Student: The surface in question combines a loop, a strand and one face of a helix on a dinitrogenase iron-molybdenum cofactor biosynthesis domain-containing protein from Campylobacterales. The design to cover it is a 74-residue minibinder.

The target is: MNRIVFPTNENMSYLSKVESSFEESNYLTVLDVTGQNITEVKLIKNTHPHTSDDIIKECKENHFNVLILPNKENLPIEELKENGTSVFIATEHKNVLSTFSDFVQDKLIKVK

The starting binder is: SFSEEEKEEQYELADAIKEQLKDLPEEGEEAIAEIRILYNILEIVLEEVEEDEDLAEEYEEILSDAKELLKRYQ

Modelled complex:
């Protein structure tokens, strides 16, 4: 089971647009996935972490295995990876559904 | 068991899914992938709303439409 997180501003579940900022979005939309099947969808209010350590702590404590967003700037990529969170680059202006479709089709670039 | 606010949110989601089904990619493989994910989502939501007959009927109709779309790509 993988827990995949998207920063979102809307309360439209899978149809919310994926936002560029992990720390400034209104919400985090979280998918629990087994294989390619979604088993649960959750909406979490964003805590607005303002340091790299807080971002790492949030991802670790929530067991976020994958973070998908259009912009990797200001993310502590190496430390996230060391703590079990991989980052993938989403296409701008797409919703969670379309972005997850891209992810399962291996269309997204994994940040190294 | 659903508040009026919760029902409104579920109808808004239903409308958004209907719009997504009308705005599918032209390429068959991409369309099939999105419809399959939407179908999976519809099953999750239907289980959540199954106690409300009106919401359940709404989502069952959308699920039937998604099934018909999948048949066209086969």
């Amino acid at each position: 089971m993988n827990r995949i997180v998207f920063p979102t501003n809307e309360n439209m579940s899978y149809l919310s647009k994926v936002e560029s900022s992990f720390e400034e979005s209104n919400y985090l939309t979280v998918l629990d996935v087994t294989g390619q099947n979604i088993t649960e969808v959750k909406l979490i209010k964003n805590t607005h972490p303002h340091t790299s350590d807080d971002i790492i702590k949030e991802c670790k404590e929530n067991h976020f295995n994958v973070l998908i967003l259009p912009n990797k700037e200001n993310l502590p990529i190496e430390e996230l990876k060391e703590n079990g969170t991989s980052v993938f680059i989403a296409t701008e202006h797409k919703n969670v559904l379309s972005t997850f479709s891209d992810f399962v089709q291996d269309k997204l670039i994994k940040v190294k | 068991s659903f508040s009026e606010e919760e029902k409104e949110e579920q109808y808004e989601l239903a409308d958004a899914i209907k719009e997504q089904l009308k705005d599918l990619p032209e390429e068959g493989e991409e369309a099939i992938a999105e419809i399959r994910i939407l179908y999976n989502i519809l099953e999750i939501v239907l289980e959540e709303v199954e106690e409300d007959e009106d919401l359940a009927e709404e989502y069952e109709e959308i699920l039937s439409d998604a099934k018909e779309l999948l048949k066209r790509y086969q």

How should I read the comparisons?

Tutor: The structures and binding effects all come from computation, so none is an experimental result. Each mutant is compared with the parent, the best design so far. At the outset, the binder cannot be placed on the target with confidence.

Student: What happens with A to T at position 16, in the binder's first helix?

Tutor: Predicted binding is about the same, so alanine stays. Threonine adds a hydroxyl and a branch, but neither version has a dependable placement from which to read contacts.

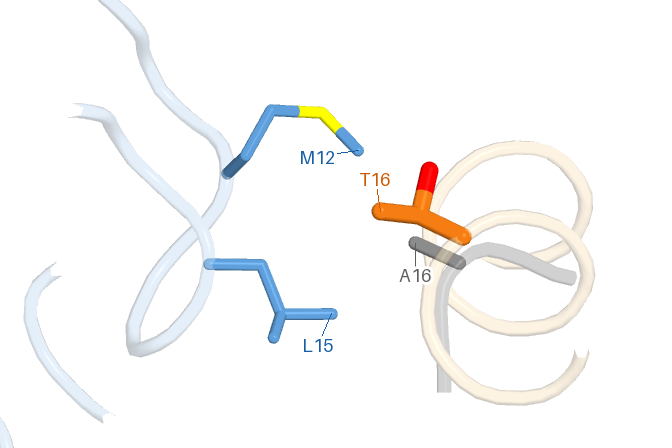
A to T at position 16, with the old side chain in gray, the new one in orange, and target residues M12 and L15 in blue. Only one of the repeated predictions is pictured each time, with dashes for its possible hydrogen bonds; the text goes by what most predictions agree on, which may be fewer bonds.

Student: And I to T at position 41, in the second helix?

Tutor: That mutant scores below the parent and is dropped. Losing hydrophobic bulk may be the cost, though with neither design reliably docked, contacts cannot confirm it.

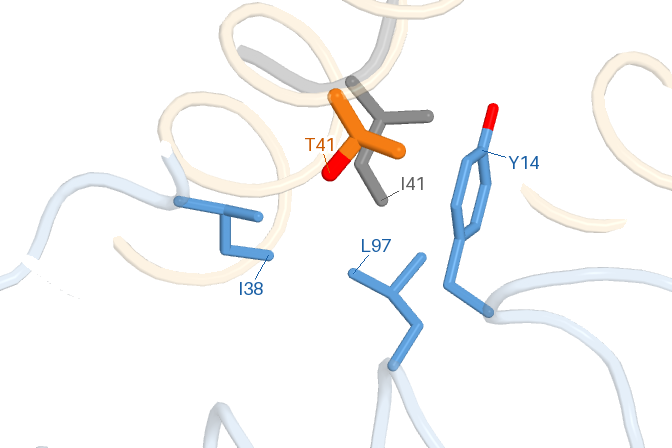
I to T at position 41, with target Y14, I38 and L97.

Student: What about its neighbor, N to H at position 40?

Tutor: Predicted binding is weaker, and asparagine stays. A small amide becomes a larger ring, but the binder's position is uncertain before and after, leaving the cause open.

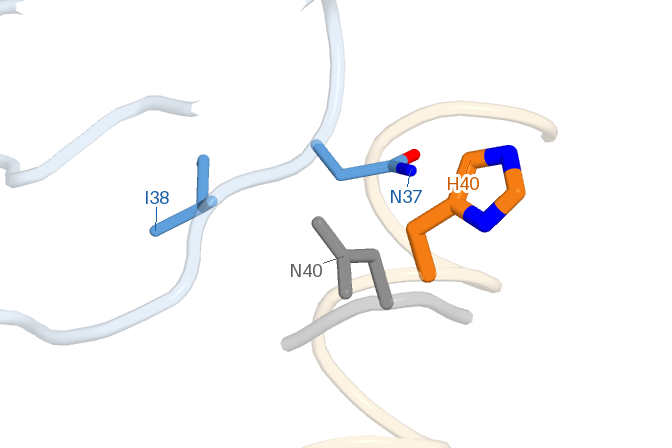
N to H at position 40, with target N37 and I38.

Student: How does A to T at position 33, earlier in that helix, fare?

Tutor: The modelled interface improves, and this becomes the parent. The binder now takes a definite position, with its T33 against S101 and Q105 on the target helix. A small polar side chain plausibly suits those polar neighbors while offering more surface than alanine.

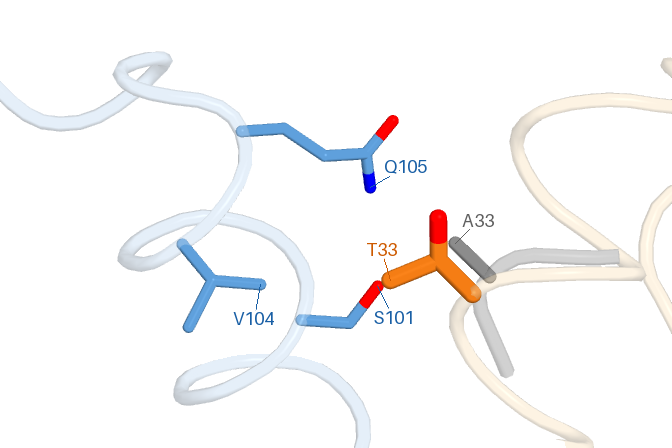
A to T at position 33, with target S101, V104 and Q105.

Student: One turn along, what does I to T at position 37 do?

Tutor: It brings a predicted loss, so isoleucine remains. Binder I37 rests on target L97, F100 and S101, whereas the mutant no longer docks reliably. That largely hydrophobic patch probably needs more nonpolar surface than threonine offers.

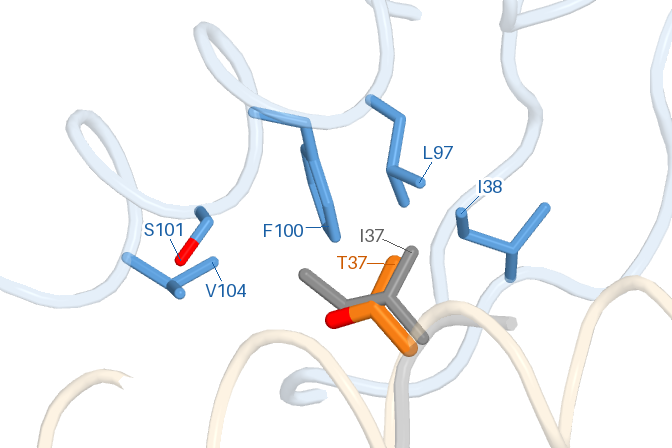
I to T at position 37, with target I38, L97, F100, S101 and V104.

Student: And I to N at position 44, farther down the helix?

Tutor: It scores level with the parent and is not kept. Isoleucine lies against I38 and T39 of the target strand, while asparagine hydrogen-bonds to the backbone of target I38. One interaction may compensate for the other.

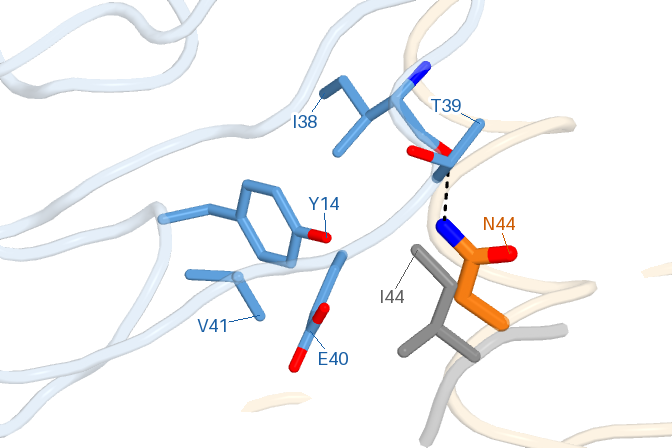
I to N at position 44, with target Y14 and I38 through V41.

Student: What comes of E to D at position 12, in the first helix?

Tutor: Predicted binding hardly moves, and glutamate stays. Both acids only graze target M12, so shortening the side chain seems to disturb little.

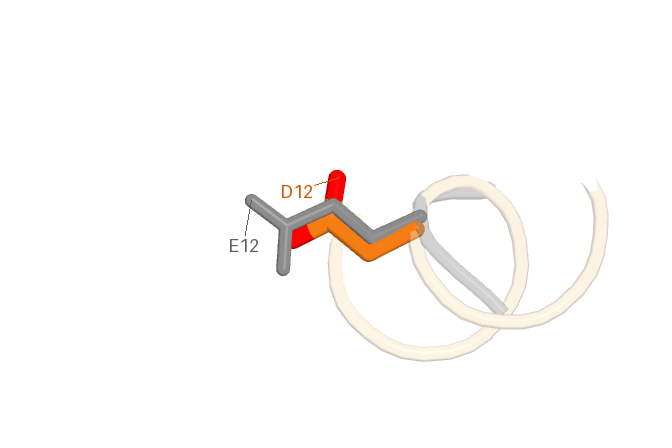
E to D at position 12, with no target residue near enough to be drawn.

Student: How about Q to Y at position 20, in the same helix?

Tutor: This mutant is expected to be a stronger binder and becomes the parent. Both side chains touch target L15 and L97, but an aromatic ring probably covers those leucines better than an amide. Elsewhere, binder E34 gains packing with target S98, and binder I41 with target V41.

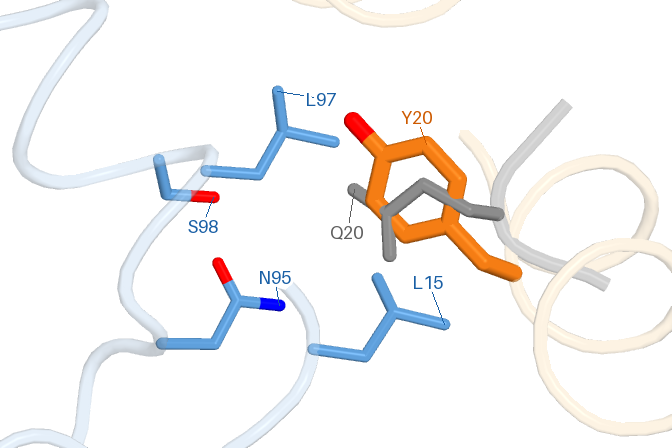
Q to Y at position 20, with target L15, N95, L97 and S98.

Student: What follows from E to D at position 34, in the second helix?

Tutor: There is no clear predicted change, so the parent stands. Glutamate hydrogen-bonds to target S98 and lies against S98 and S101. The shorter aspartate bonds to S101 instead, and binder I41 loses contact with target V41. Either acid can apparently find a serine partner.

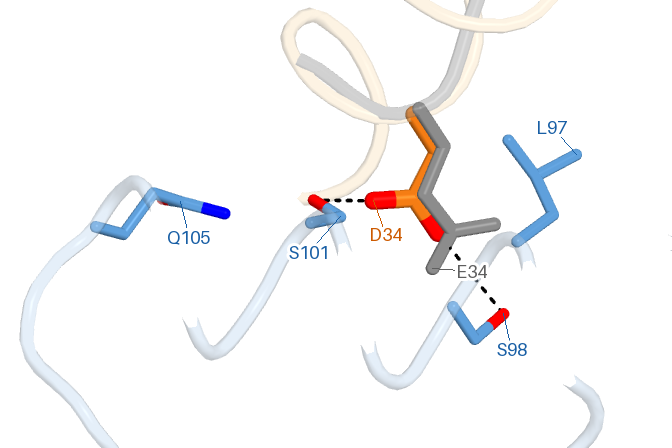
E to D at position 34, with target L97, S98, S101 and Q105.

Student: And N to K at position 40?

Tutor: Predicted binding is much weaker, and the swap is discarded. Binder N40 hydrogen-bonds to the backbone of target I38, but with lysine the whole placement becomes uncertain. A long, charged side chain may fit poorly so near the strand.

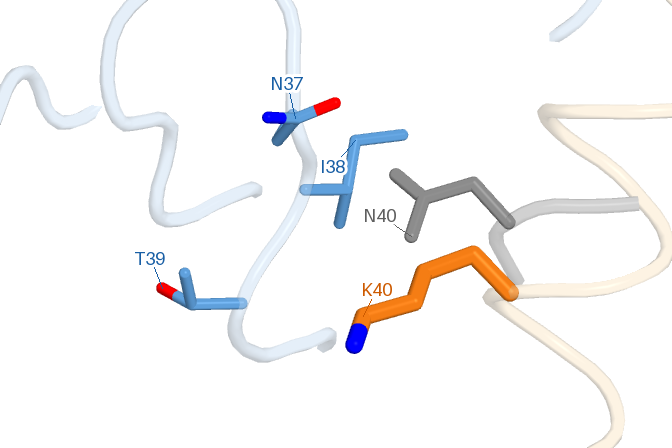
N to K at position 40, with target N37, I38 and T39.

Student: What does I to S at position 44 give?

Tutor: It scores about even, and isoleucine stays. Serine gives up the packing on target I38 and T39 and finds no lasting partner. Binder T33 and I41 lose contact with target S101 and V41 respectively, and binder N40 loses its hydrogen bond, while binder E34 gains target L97. The contacts do not explain why this costs so little.

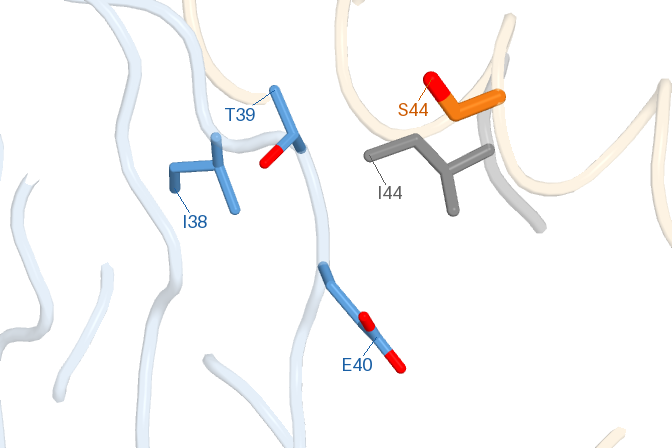
I to S at position 44, with target I38, T39 and E40.

Student: How does L to F at position 42, also in the second helix, compare?

Tutor: The modelled interface deteriorates, so leucine is retained. Either residue merely brushes target Y14. Binder Y20 gains a hydrogen bond to target S98, and binder I41 loses target V41, but that loss also occurs in neutral mutants. The ring might crowd the binder's own helices, though the contacts leave this unresolved.

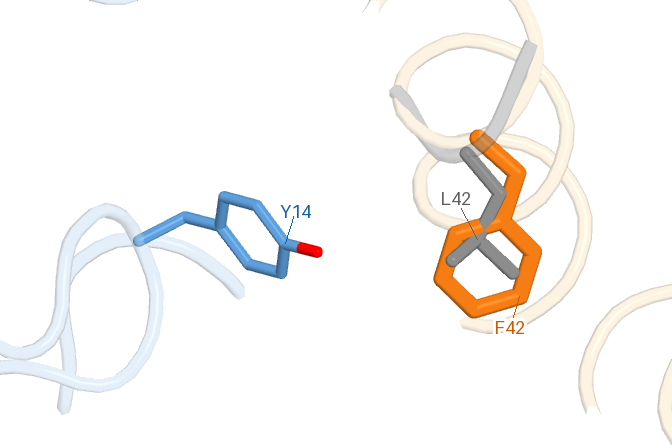
L to F at position 42, with target Y14.

Student: What about N to E at position 40?

Tutor: That is a large predicted loss, and asparagine remains. The bond to the target I38 backbone gives way to a binder with no settled position. Since both charges fare badly, and histidine also scored below its parent, size or shape seems a likelier cause than the sign of the charge.

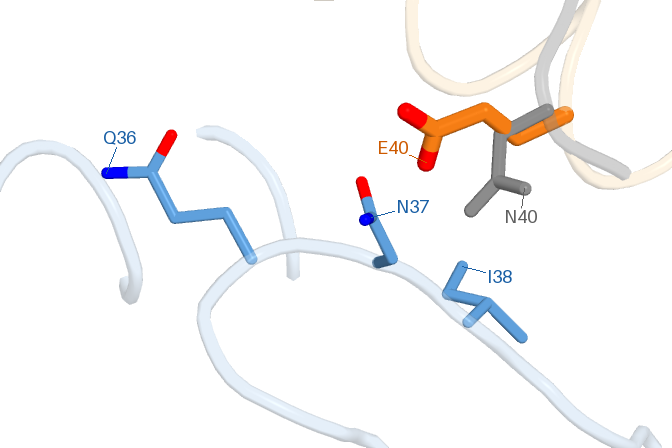
N to E at position 40, with target Q36, N37 and I38.

Student: Back in the first helix, what does A to V at position 16 do?

Tutor: Predicted binding is essentially unchanged, and alanine stays. Valine sits against target M12 and L15, which alanine only skims, so added contact does not always bring a gain.

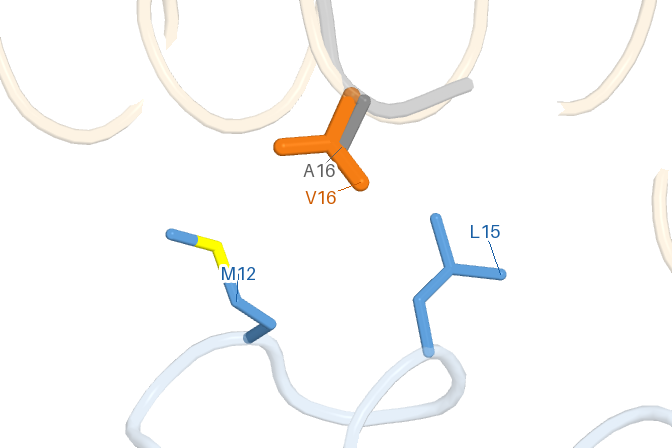
A to V at position 16, with target M12 and L15.

Student: And E to Y at position 9, earlier in that helix?

Tutor: Predicted binding is stronger, making this the parent. Glutamate scarcely reaches N11 in the target loop, whereas tyrosine lies against it and hydrogen-bonds to its backbone. A broad ring with a polar tip may suit that loop. Binder E12 also settles against target M12, while binder I41 loses target V41.

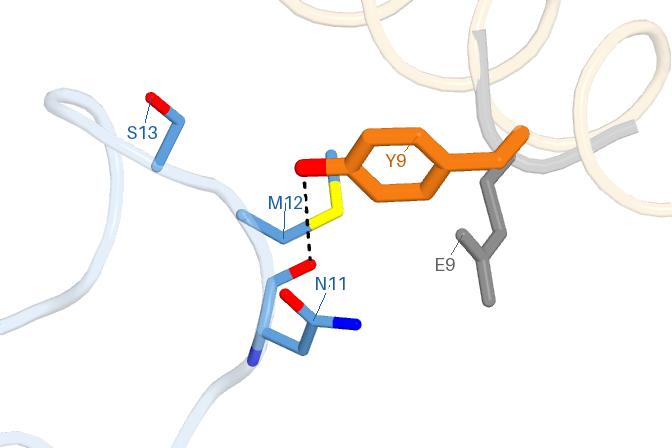
E to Y at position 9, with target N11, M12 and S13.

Student: What happens with N to Y at position 40?

Tutor: It scores far below the parent and is dropped. Tyrosine loses the bond to the target I38 backbone and only grazes target N37. Binder E12 comes off target M12, although binder Y20 gains a hydrogen bond to target S98. Every replacement for asparagine here is larger, which suggests limited room.

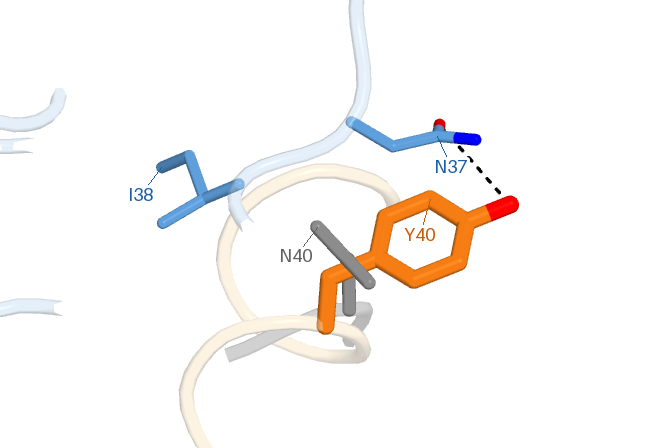
N to Y at position 40, with target N37 and I38.

Student: How about L to R at position 38, in the second helix?

Tutor: This is expected to be a much weaker binder, so leucine stays. Binder L38 nestles against target Y14 and L97, and with arginine there is no trustworthy docking. Burying a charge among those hydrophobic groups is the likely problem.

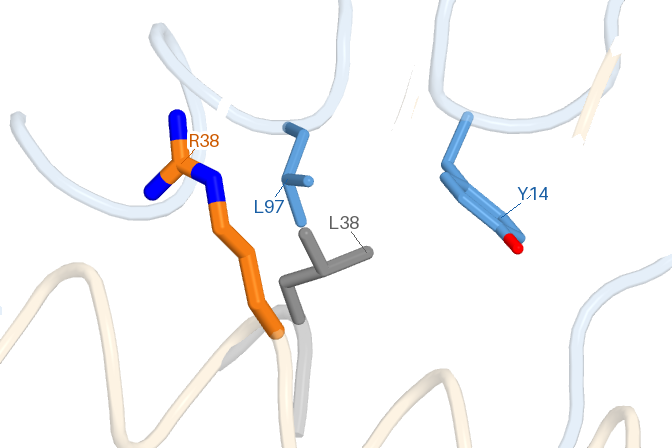
L to R at position 38, with target Y14 and L97.

Student: What comes of I to T at position 17, in the first helix?

Tutor: It gives a large predicted gain and is carried forward. Isoleucine simply touches target Y14, while threonine keeps that packing and adds a hydrogen bond, plausibly satisfying the tyrosine's hydroxyl. Binder L13 now meets target Y14 too, and binder E34 gains packing with target L97 and a bond from its own backbone to target S101. The binder may be seated more closely overall.

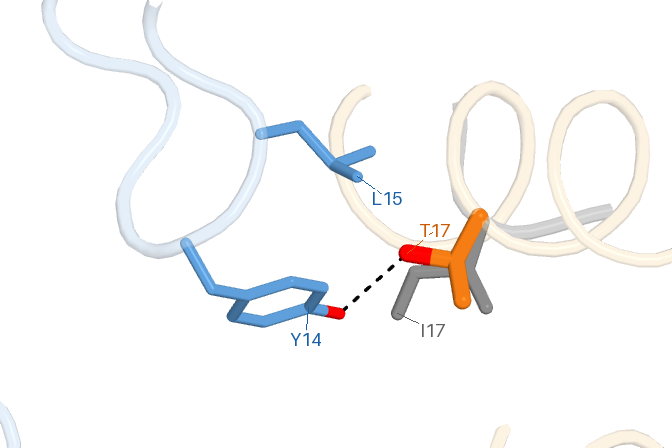
I to T at position 17, with target Y14 and L15.

Student: And I to L at position 37?

Tutor: The modelled interface holds about steady, and the parent is kept. Leucine still touches target F100 and S101 but trades target L97 for I38, and the backbone bond from binder E34 is lost. Set beside the threonine mutant, this suggests that hydrophobic bulk matters more here than exact branching.

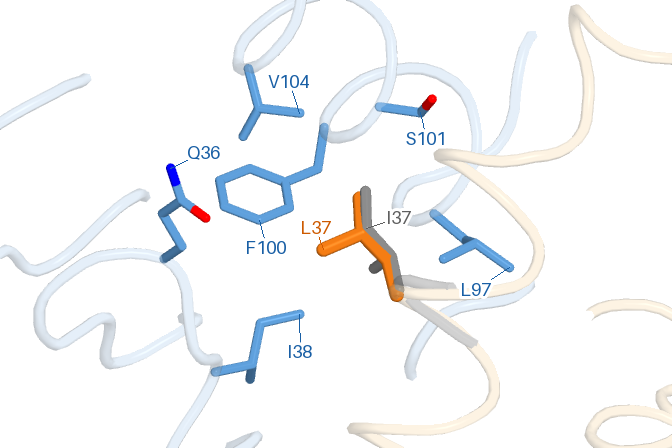
I to L at position 37, with target Q36, I38, L97, F100, S101 and V104.

Student: Which design comes out best overall?

Tutor: The one combining A to T at position 33, Q to Y at position 20, E to Y at position 9 and I to T at position 17. Its predicted binding is far stronger than the starting design's, and its interface is modelled with confidence.

Its sequence is: SFSEEEKEYQYELADATKEYLKDLPEEGEEAITEIRILYNILEIVLEEVEEDEDLAEEYEEILSDAKELLKRYQ

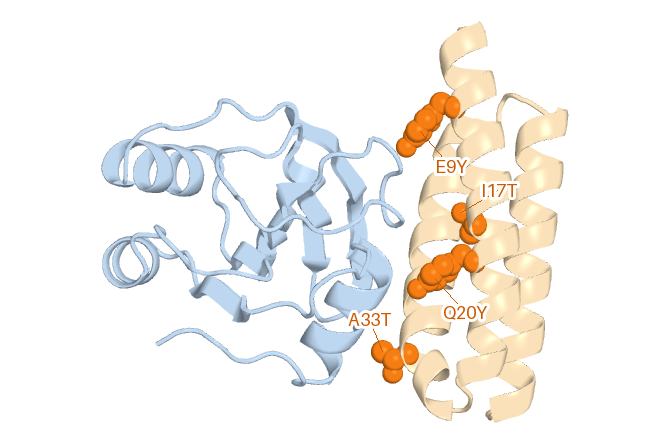
The whole final complex, with the target in pale blue, the binder in pale orange, and side chains that differ from the start as orange spheres.

Student: So what does this target want from a binder?

Tutor: The predictions favor a hydrophobic center with well-placed polar partners around it. On the binder's second helix, I37 covers target L97 and F100, L38 meets target Y14 and L97, and I41 meets target Y14, I38 and V41. Leucine serves about equally at position 37. Around these, the predictions favor threonine at 33 beside target Q105, either acid at 34 facing the target serines, and compact asparagine at 40, although its hydrogen bond does not persist in every model.

On the first helix, they favor threonine at 17 to hydrogen-bond with target Y14, tyrosine at 20 over target L15 and L97, and tyrosine at 9 against target N11, where the final model retains only the packing. Binder L13 also lines that loop, but no swap tests it.

Binder positions 12, 16 and 44 tolerate the swaps tried without a predicted gain. The predictions argue against threonine at 37 or 41, arginine at 38, phenylalanine at 42 and larger side chains at 40.